# Substitutions in a minibinder against a Plesiomonas N-acetyltransferase

The target is UDP-4-amino-4,6-dideoxy-N-acetyl-beta-L-altrosamine N-acetyltransferase from Plesiomonas.

Target sequence: MLKLTPMDDKHLEQVLAWRNHPDVRKNMYTTHVISYEEHSAWFSKIKHDPSYAYFIAYADIVPMGVIAFSDINPADKSASWAFYAAQPAPLKAGSLLEFYALEYAFDNLQLERLRCEVLDFNHSVIKLHQRFGFIVQDICSNHGQHQVVHLAITRTIWQEYRTVIAKKLKITL

Starting binder sequence: MIKNLSKSEIEELVEFGKKNGIKAFVFKTKDDDGDEIPALILYSDGRIEINVAKKDQIELSEV

Predicted structure:
């Protein structure tokens, strides 16, 4: 079971270290090494913004990674999300982070639809999302030399997928 | 695997779903590793979502 702990100032250094790790950074829109000053300034802007919800996910005391919701829109019950694993990546980190992110999105946030965007070369994350019930909505817009894959999942589809996936991951519902 | 899905077949599935409390039908295909992924989702209200990356494997026809 993962516990999602709201990100706070005490997490800034650890989160930055994961975000700047080459295996994480290469898959992001922003690829330069982020300074602590940039990171801190960004967090101070979003810390109290209700359209954002950032978490560190823990398996007991072990940090697994970051789960990030953005563009949370209560009017249409939608949001965007992204994740990245702690570094070095724990076993099954991607699958566990995604499972508990979807549980949080559709239970705690009461969303009807969750979106994400993935650079086209990040094949493993695109496959992971689709295996969890995301469907590719569009492939468009060059990001430099790369396209962006847009995916989305609804509450209805997650409710159909969650029990089978929980069994495969040995998660007690 | 969906190759052809006619308007009448869609209408039958939507009616079946409403009658039996099924909110969506997920029609699946496989990724390059052989794992099942969604190809098309038909919701009980008649909405259809198509996996844009796999649209050449899906045919919808008007009747």
């Amino acid at each position: 079971m993962l516990k999602l702990t709201p990100m706070d100032d005490k997490h800034l250094e650890q989160v930055l270290a994961w975000r700047n790790h080459p295996d994480v950074r290469k898959n992001m829109y922003t690829t330069h090494v982020i300074s602590y000053e940039e990171h801190s300034a960004w967090f101070s802007k979003i810390k109290h913004d209700p359209s954002y919800a950032y978490f560190i996910a823990y398996a007991d005391i072990v940090p697994m990674g970051v789960i990030a919701f953005s563009d949370i829109n209560p009017a249409d019950k939608s949001a965007s999300w992204a994740f990245y694993a702690a570094q070095p990546a724990p076993l099954k980190a991607g699958s566990l982070l995604e499972f508990y992110a979807l549980e949080y999105a559709f239970d705690n946030l009461q969303l009807e639809r969750l979106r994400c965007e993935v650079l086209d070369f990040n094949h493993s994350v695109i496959k992971l999302h689709q295996r969890f019930g995301f469907i590719v909505q569009d492939i468009c817009s060059n990001h430099g030399q790369h396209q962006v894959v847009h995916l989305a999942i609804t509450r209805t589809i997650w409710q159909e997928y969650r029990t089978v996936i929980a069994k495969k991951l040995k998660i007690t519902l | 695997m969906i190759k052809n899905l006619s308007k009448s077949e869609i209408e039958e599935l939507v009616e079946f779903g409403k009658k039996n409390g099924i909110k969506a039908f997920v029609f699946k295909t496989k990724d390059d590793d052989g794992d099942e992924i969604p190809a098309l989702i038909l919701y009980s209200d008649g909405r259809i979502e198509i996996n844009v990356a796999k649209k050449d494997q899906i045919e919808l026809s008007e009747v």

All structures and effects on binding are computed, not measured experimentally.

## Y43P and V52R

This candidate is predicted to diminish binding sharply relative to the starting design, the first incumbent. Binder Tyr43 originally hydrogen-bonds to target Thr154 and rests against Thr156 and Ile157, while binder Val52 forms a backbone hydrogen bond with target Val136. The candidate cannot be placed reliably, so its contacts are unknown. Proline removes the ring and hydroxyl and may distort the strand.

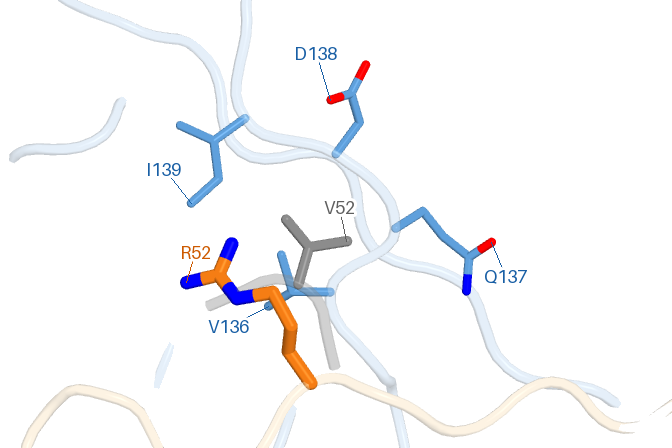
V52R overlaid on the incumbent's pose, with the old side chain in gray, the new in orange, and target Val136 through Ile139 in blue. Only one of the repeated predictions is pictured each time, with dashes for its possible hydrogen bonds; only those that persist from model to model count as bonds in the text.

## K23Q and P38I

The pair is computed to be unfavorable. Binder Gln23 gains a hydrogen bond to target Thr156, and binder Ile38 reaches target Tyr161 but gives up proline's contact with Gln130. Binder Asp31 and Asp35 also lose their salt bridges to target Arg131, which may outweigh the gains.

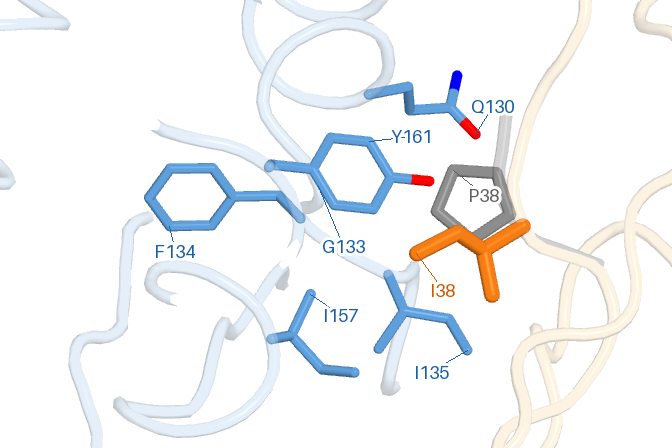
P38I beside target Gln130, Gly133, Ile135 and Tyr161.

## Y43N and V52R

These substitutions are computed to be strongly unfavorable, and no dependable complex emerges. Asparagine keeps hydrogen-bonding capacity at binder position 43 but lacks the broad ring that covers target Thr156 and Ile157. Because V52R is again present, either position could be responsible.

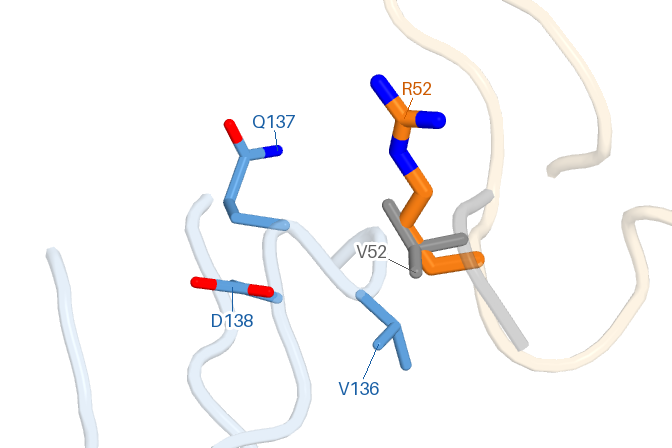
V52R near target Val136, Gln137 and Asp138.

## V26P and N51S

Binding is predicted to diminish greatly, with the binder's placement uncertain. In the incumbent, binder Asn51 hydrogen-bonds to target Gln130 and lies against Ile135 and Val136. Serine may be too short to do the same. Binder Val26 only grazes the target, but proline there could disrupt the first strand.

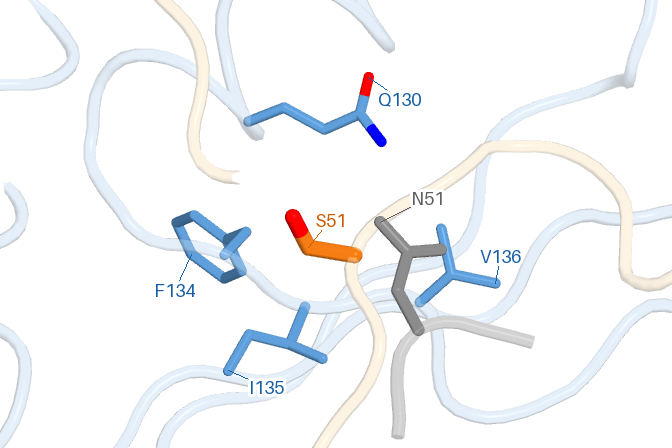
N51S with target Gln130, Phe134, Ile135 and Val136.

## D33E and I41V

This candidate is predicted to diminish binding. Binder Glu33 forms salt bridges with target Lys127 and Arg131, where aspartate reached only Lys127, and binder Lys28 and Asp32 gain salt bridges too. The smaller Val41 still meets target Ile135 and Ile157, but binder Tyr43 loses its packing against Ile157, as does binder Asn51 against target Ile135 and Val136. Added charge pairs apparently do not compensate for looser packing.

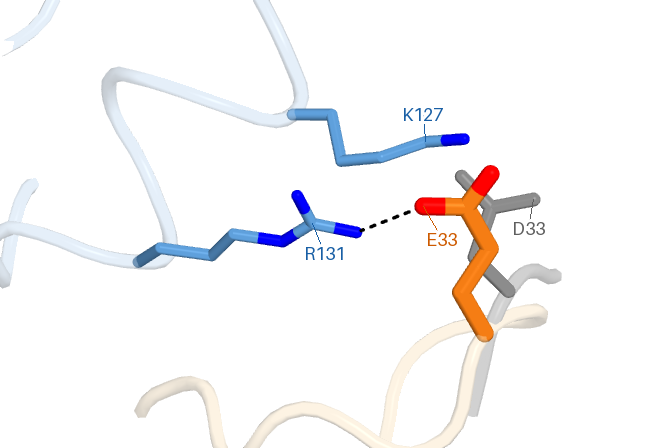
D33E facing target Lys127 and Arg131.

## D35E and E36P

The pair is computed to be favorable, and this candidate becomes the incumbent. Binder Glu35, in the second strand, stays against target Arg131 but lacks aspartate's salt bridge. Binder Pro36 only brushes Arg131, as glutamate did. These contacts do not explain the gain, although proline might stiffen the backbone in a useful shape.

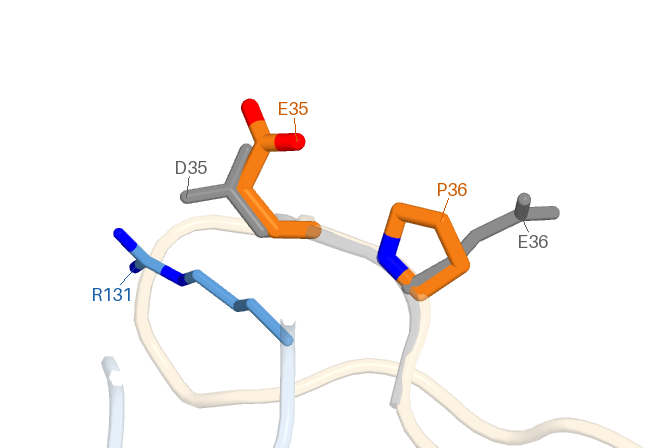
D35E and E36P next to target Arg131.

## D32N, D33S and Y43I

Against the new incumbent, this candidate is computed to be highly unfavorable, and its bound position is unresolved. Binder Asp32 has no lasting target contact, but Asp33 now pairs with target Lys127 and Arg131, salt bridges that serine cannot form. Isoleucine at binder position 43 suits a strand yet offers no hydroxyl to target Thr154.

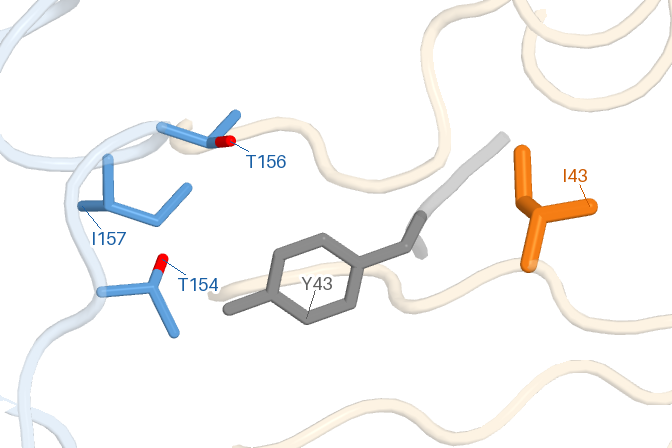
Y43I overlaid on the incumbent's pose, with target Thr154, Thr156 and Ile157.

## A39F and I50K

Together these substitutions are predicted to diminish binding substantially. Both strand positions make only marginal target contact before and after. Elsewhere, binder Pro38 and Glu49 lose their packing against target Ile135, and binder Tyr43 against target Thr154. The effect seems indirect, perhaps because added bulk or charge disturbs the binder's sheet.

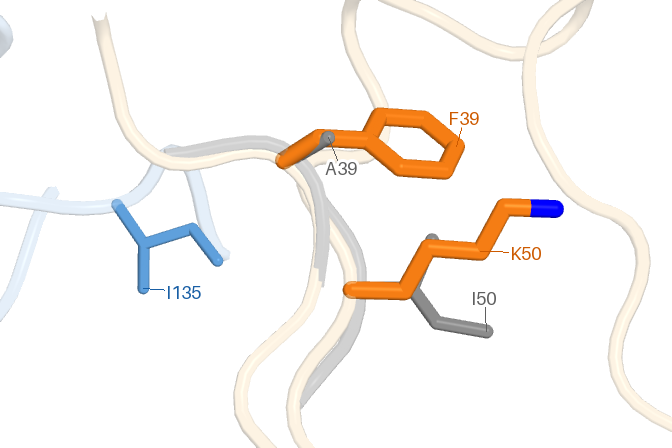
I50K and A39F near target Ile135.

## N51F and V52K

The computed effect is very unfavorable, with no trustworthy arrangement of the chains. Phenylalanine cannot reproduce the side-chain hydrogen bonding of binder Asn51, the partner of target Gln130. Lysine replaces a compact valine lying along target Val136, Gln137 and Asp138, and any attraction to Asp138 appears insufficient.

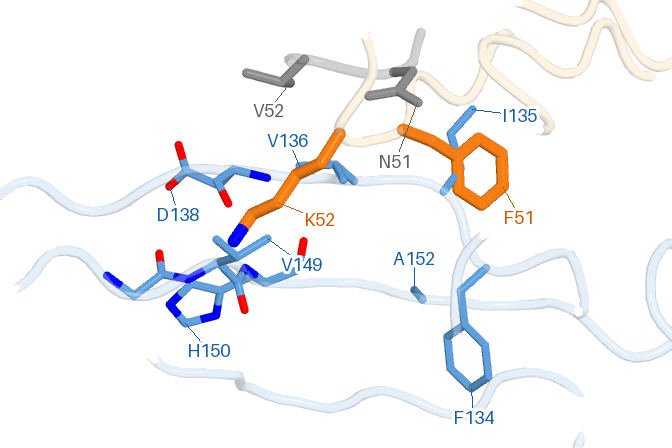
N51F and V52K overlaid on the incumbent's pose, near target Phe134, Ile135, Val136 and Asp138.

## E35D and N51F

This candidate is predicted to diminish binding severely and cannot be positioned with confidence. Aspartate at binder position 35 supported an interface in the starting design, so suspicion falls on the bulky ring introduced beside target Gln130. The reversion may nevertheless contribute.

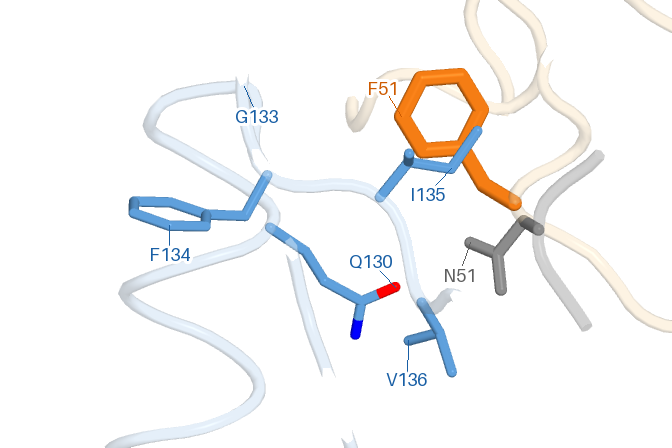
N51F overlaid on the incumbent's pose, with target Gln130 and Gly133 through Val136.

## D31E and N51L

The combination is computed to be strongly unfavorable, leaving the new contacts undetermined. D31E keeps the charge that pairs with target Arg131 but lengthens the side chain. Leucine is near asparagine in size but nonpolar, which suggests, without isolating it, a role for the amide of binder Asn51.

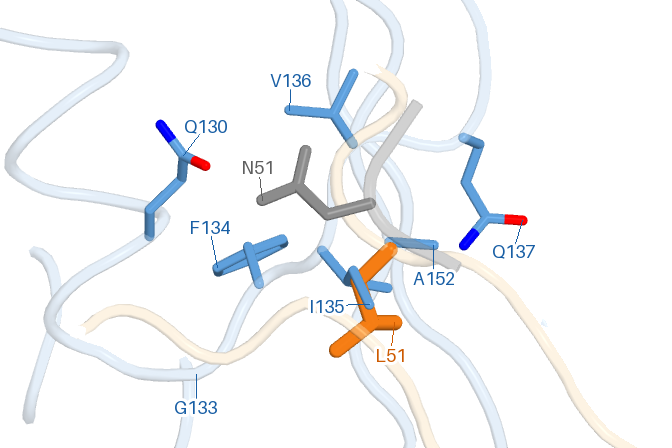
N51L overlaid on the incumbent's pose, near target Gln130, Ile135 and Val136.

## D33V, P36V and A53Q

Predicted binding diminishes steeply, and the complex is poorly defined. Valine at binder position 33 removes a charge facing target Lys127 and Arg131, P36V releases the proline constraint, and glutamine may crowd the spot where binder Ala53 meets target Val136. Their effects cannot be separated.

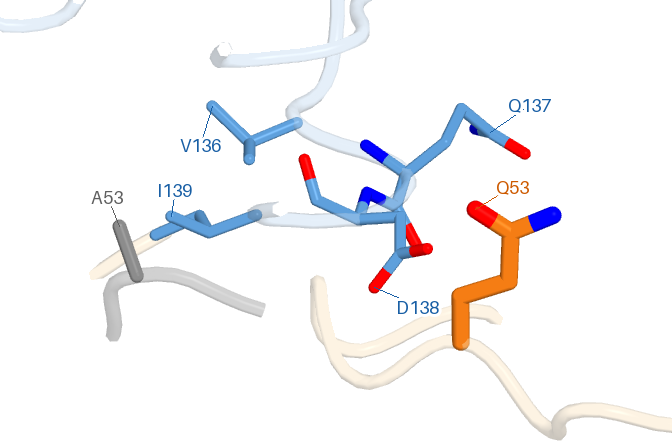
A53Q overlaid on the incumbent's pose, beside target Val136 through Ile139.

## V26I, N51S and A53L

This set is computed to be highly unfavorable and yields no reliable binding geometry. Serine again shortens the binder's partner for target Gln130. The other substitutions add bulk near target Tyr161 and Val136, which evidently provides no rescue.

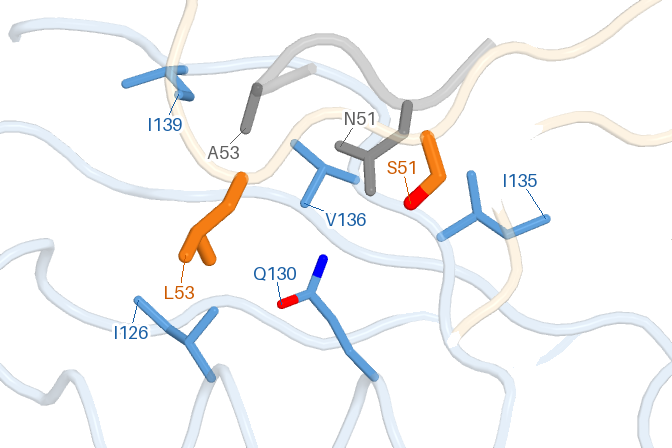
N51S and A53L with target Gln130, Ile135, Val136 and Ile139.

## K28L, A39L and I58V

This candidate is predicted to boost binding and becomes the incumbent, retaining D35E and E36P. Before and after, binder position 28 only skims target Tyr161, binder position 39 only skims target Ile135, and binder position 58 has no persistent contact. Direct contacts therefore leave the gain unexplained. The leucines may improve packing between the binder's own strands.

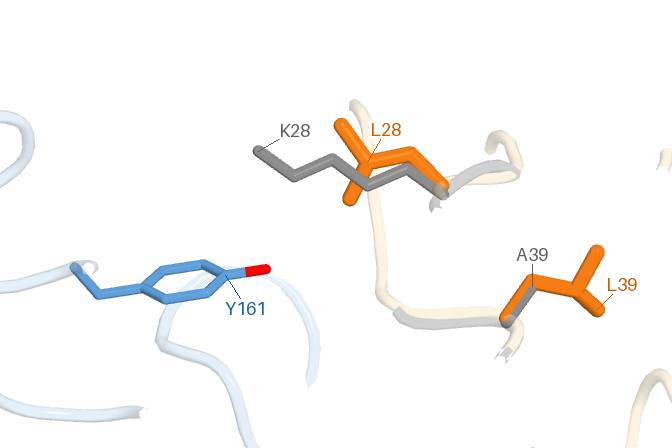
K28L and A39L near target Tyr161.

## A24S and E35D

Relative to the new incumbent, the pair is computed to be very unfavorable. Binder Asp35 regains its salt bridge to target Arg131, but binder Ser24 loses alanine's slight contacts with target Ile157 and Glu160, and binder Tyr43 no longer rests on target Thr156. The salt bridge is thus no guarantee of improvement, although the polar serine could account for the decline.

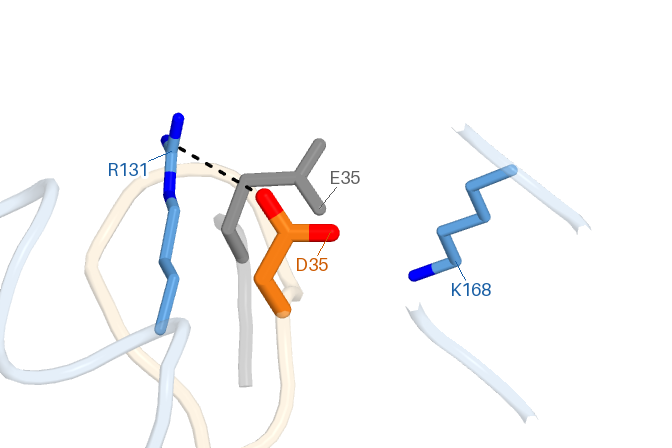
E35D with target Arg131 and Lys168.

## I41L and E49V

These substitutions are predicted to diminish binding greatly. Binder Leu41 keeps isoleucine's contacts with target Ile135 and Ile157, whereas binder Val49 loses glutamate's hydrogen bond to target Gln137 and most of its contact with Ile135. Binder Tyr43 also loses its packing against target Thr154, Thr156 and Ile157, suggesting that its seating depends on nearby side chains.

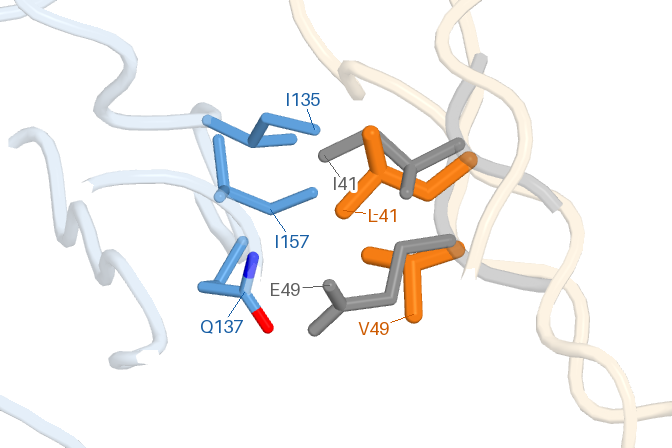
I41L and E49V beside target Ile135, Gln137 and Ile157.

## P38I, L40A and E49D

The candidate is computed to be strongly unfavorable. Binder Ile38 adds contact with target Tyr161, and binder position 40 remains peripheral. Binder Asp49 keeps its charge but loses the hydrogen bond to target Gln137 and close contact with Ile135, while binder Tyr43 again loses its packing. The resemblance to the E49V candidate suggests that length matters at position 49, although L40A could also weaken the fold.

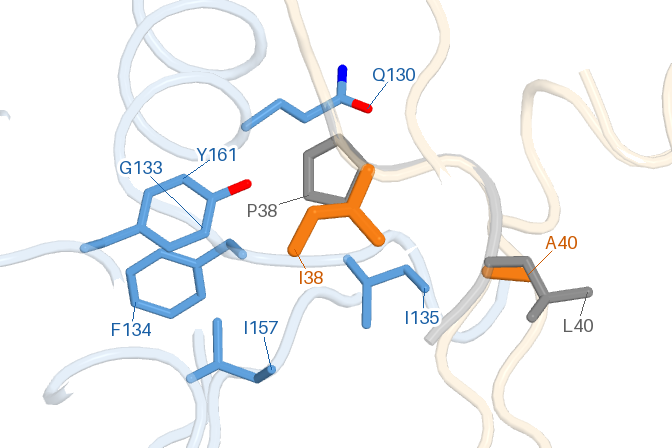
P38I and L40A near target Gly133, Ile135 and Tyr161.

## The resulting design and the target's preferences

The best design overall carries K28L, D35E, E36P, A39L and I58V. Together they are predicted to boost binding over the start, with a confidently modelled interface.

Final binder sequence: MIKNLSKSEIEELVEFGKKNGIKAFVFLTKDDDGEPIPLLILYSDGRIEINVAKKDQVELSEV

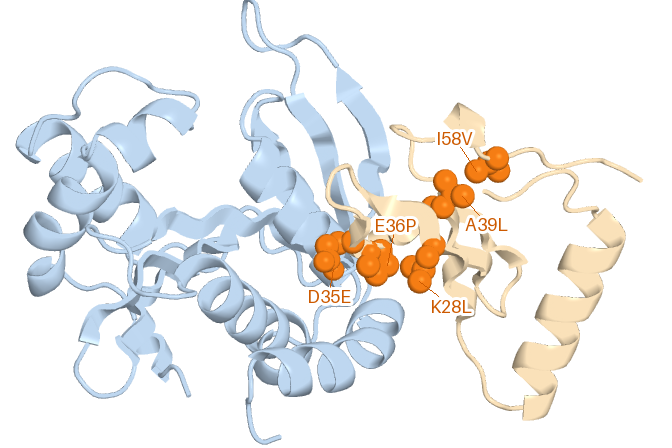
The whole final complex, with the target in pale blue, the binder in pale orange and side chains that differ from the start as orange spheres.

The predictions favor a binder that covers target Ile135 and Ile157 with nonpolar side chains, here binder Pro38, Ile41 and Tyr43, whose hydroxyl-bearing ring also suits target Thr154. They favor an amide at binder position 51 for target Gln130, a long glutamate at binder position 49 for target Gln137, and compact binder Val52 and Ala53 along target Val136, with the backbone hydrogen bond intact. Acidic binder Asp31 and Asp33 complement the basic patch of target Lys127 and Arg131, while binder Glu35 and Ile37 lie against Arg131.

Since every candidate combines substitutions, these individual preferences are inferences. The predictions argue against replacing binder Tyr43 or Asn51, shortening Glu49, neutralizing Asp33, or trading close packing for extra salt bridges. The computed gains come from changes at or beyond the margins of the interface that leave its central contacts in place.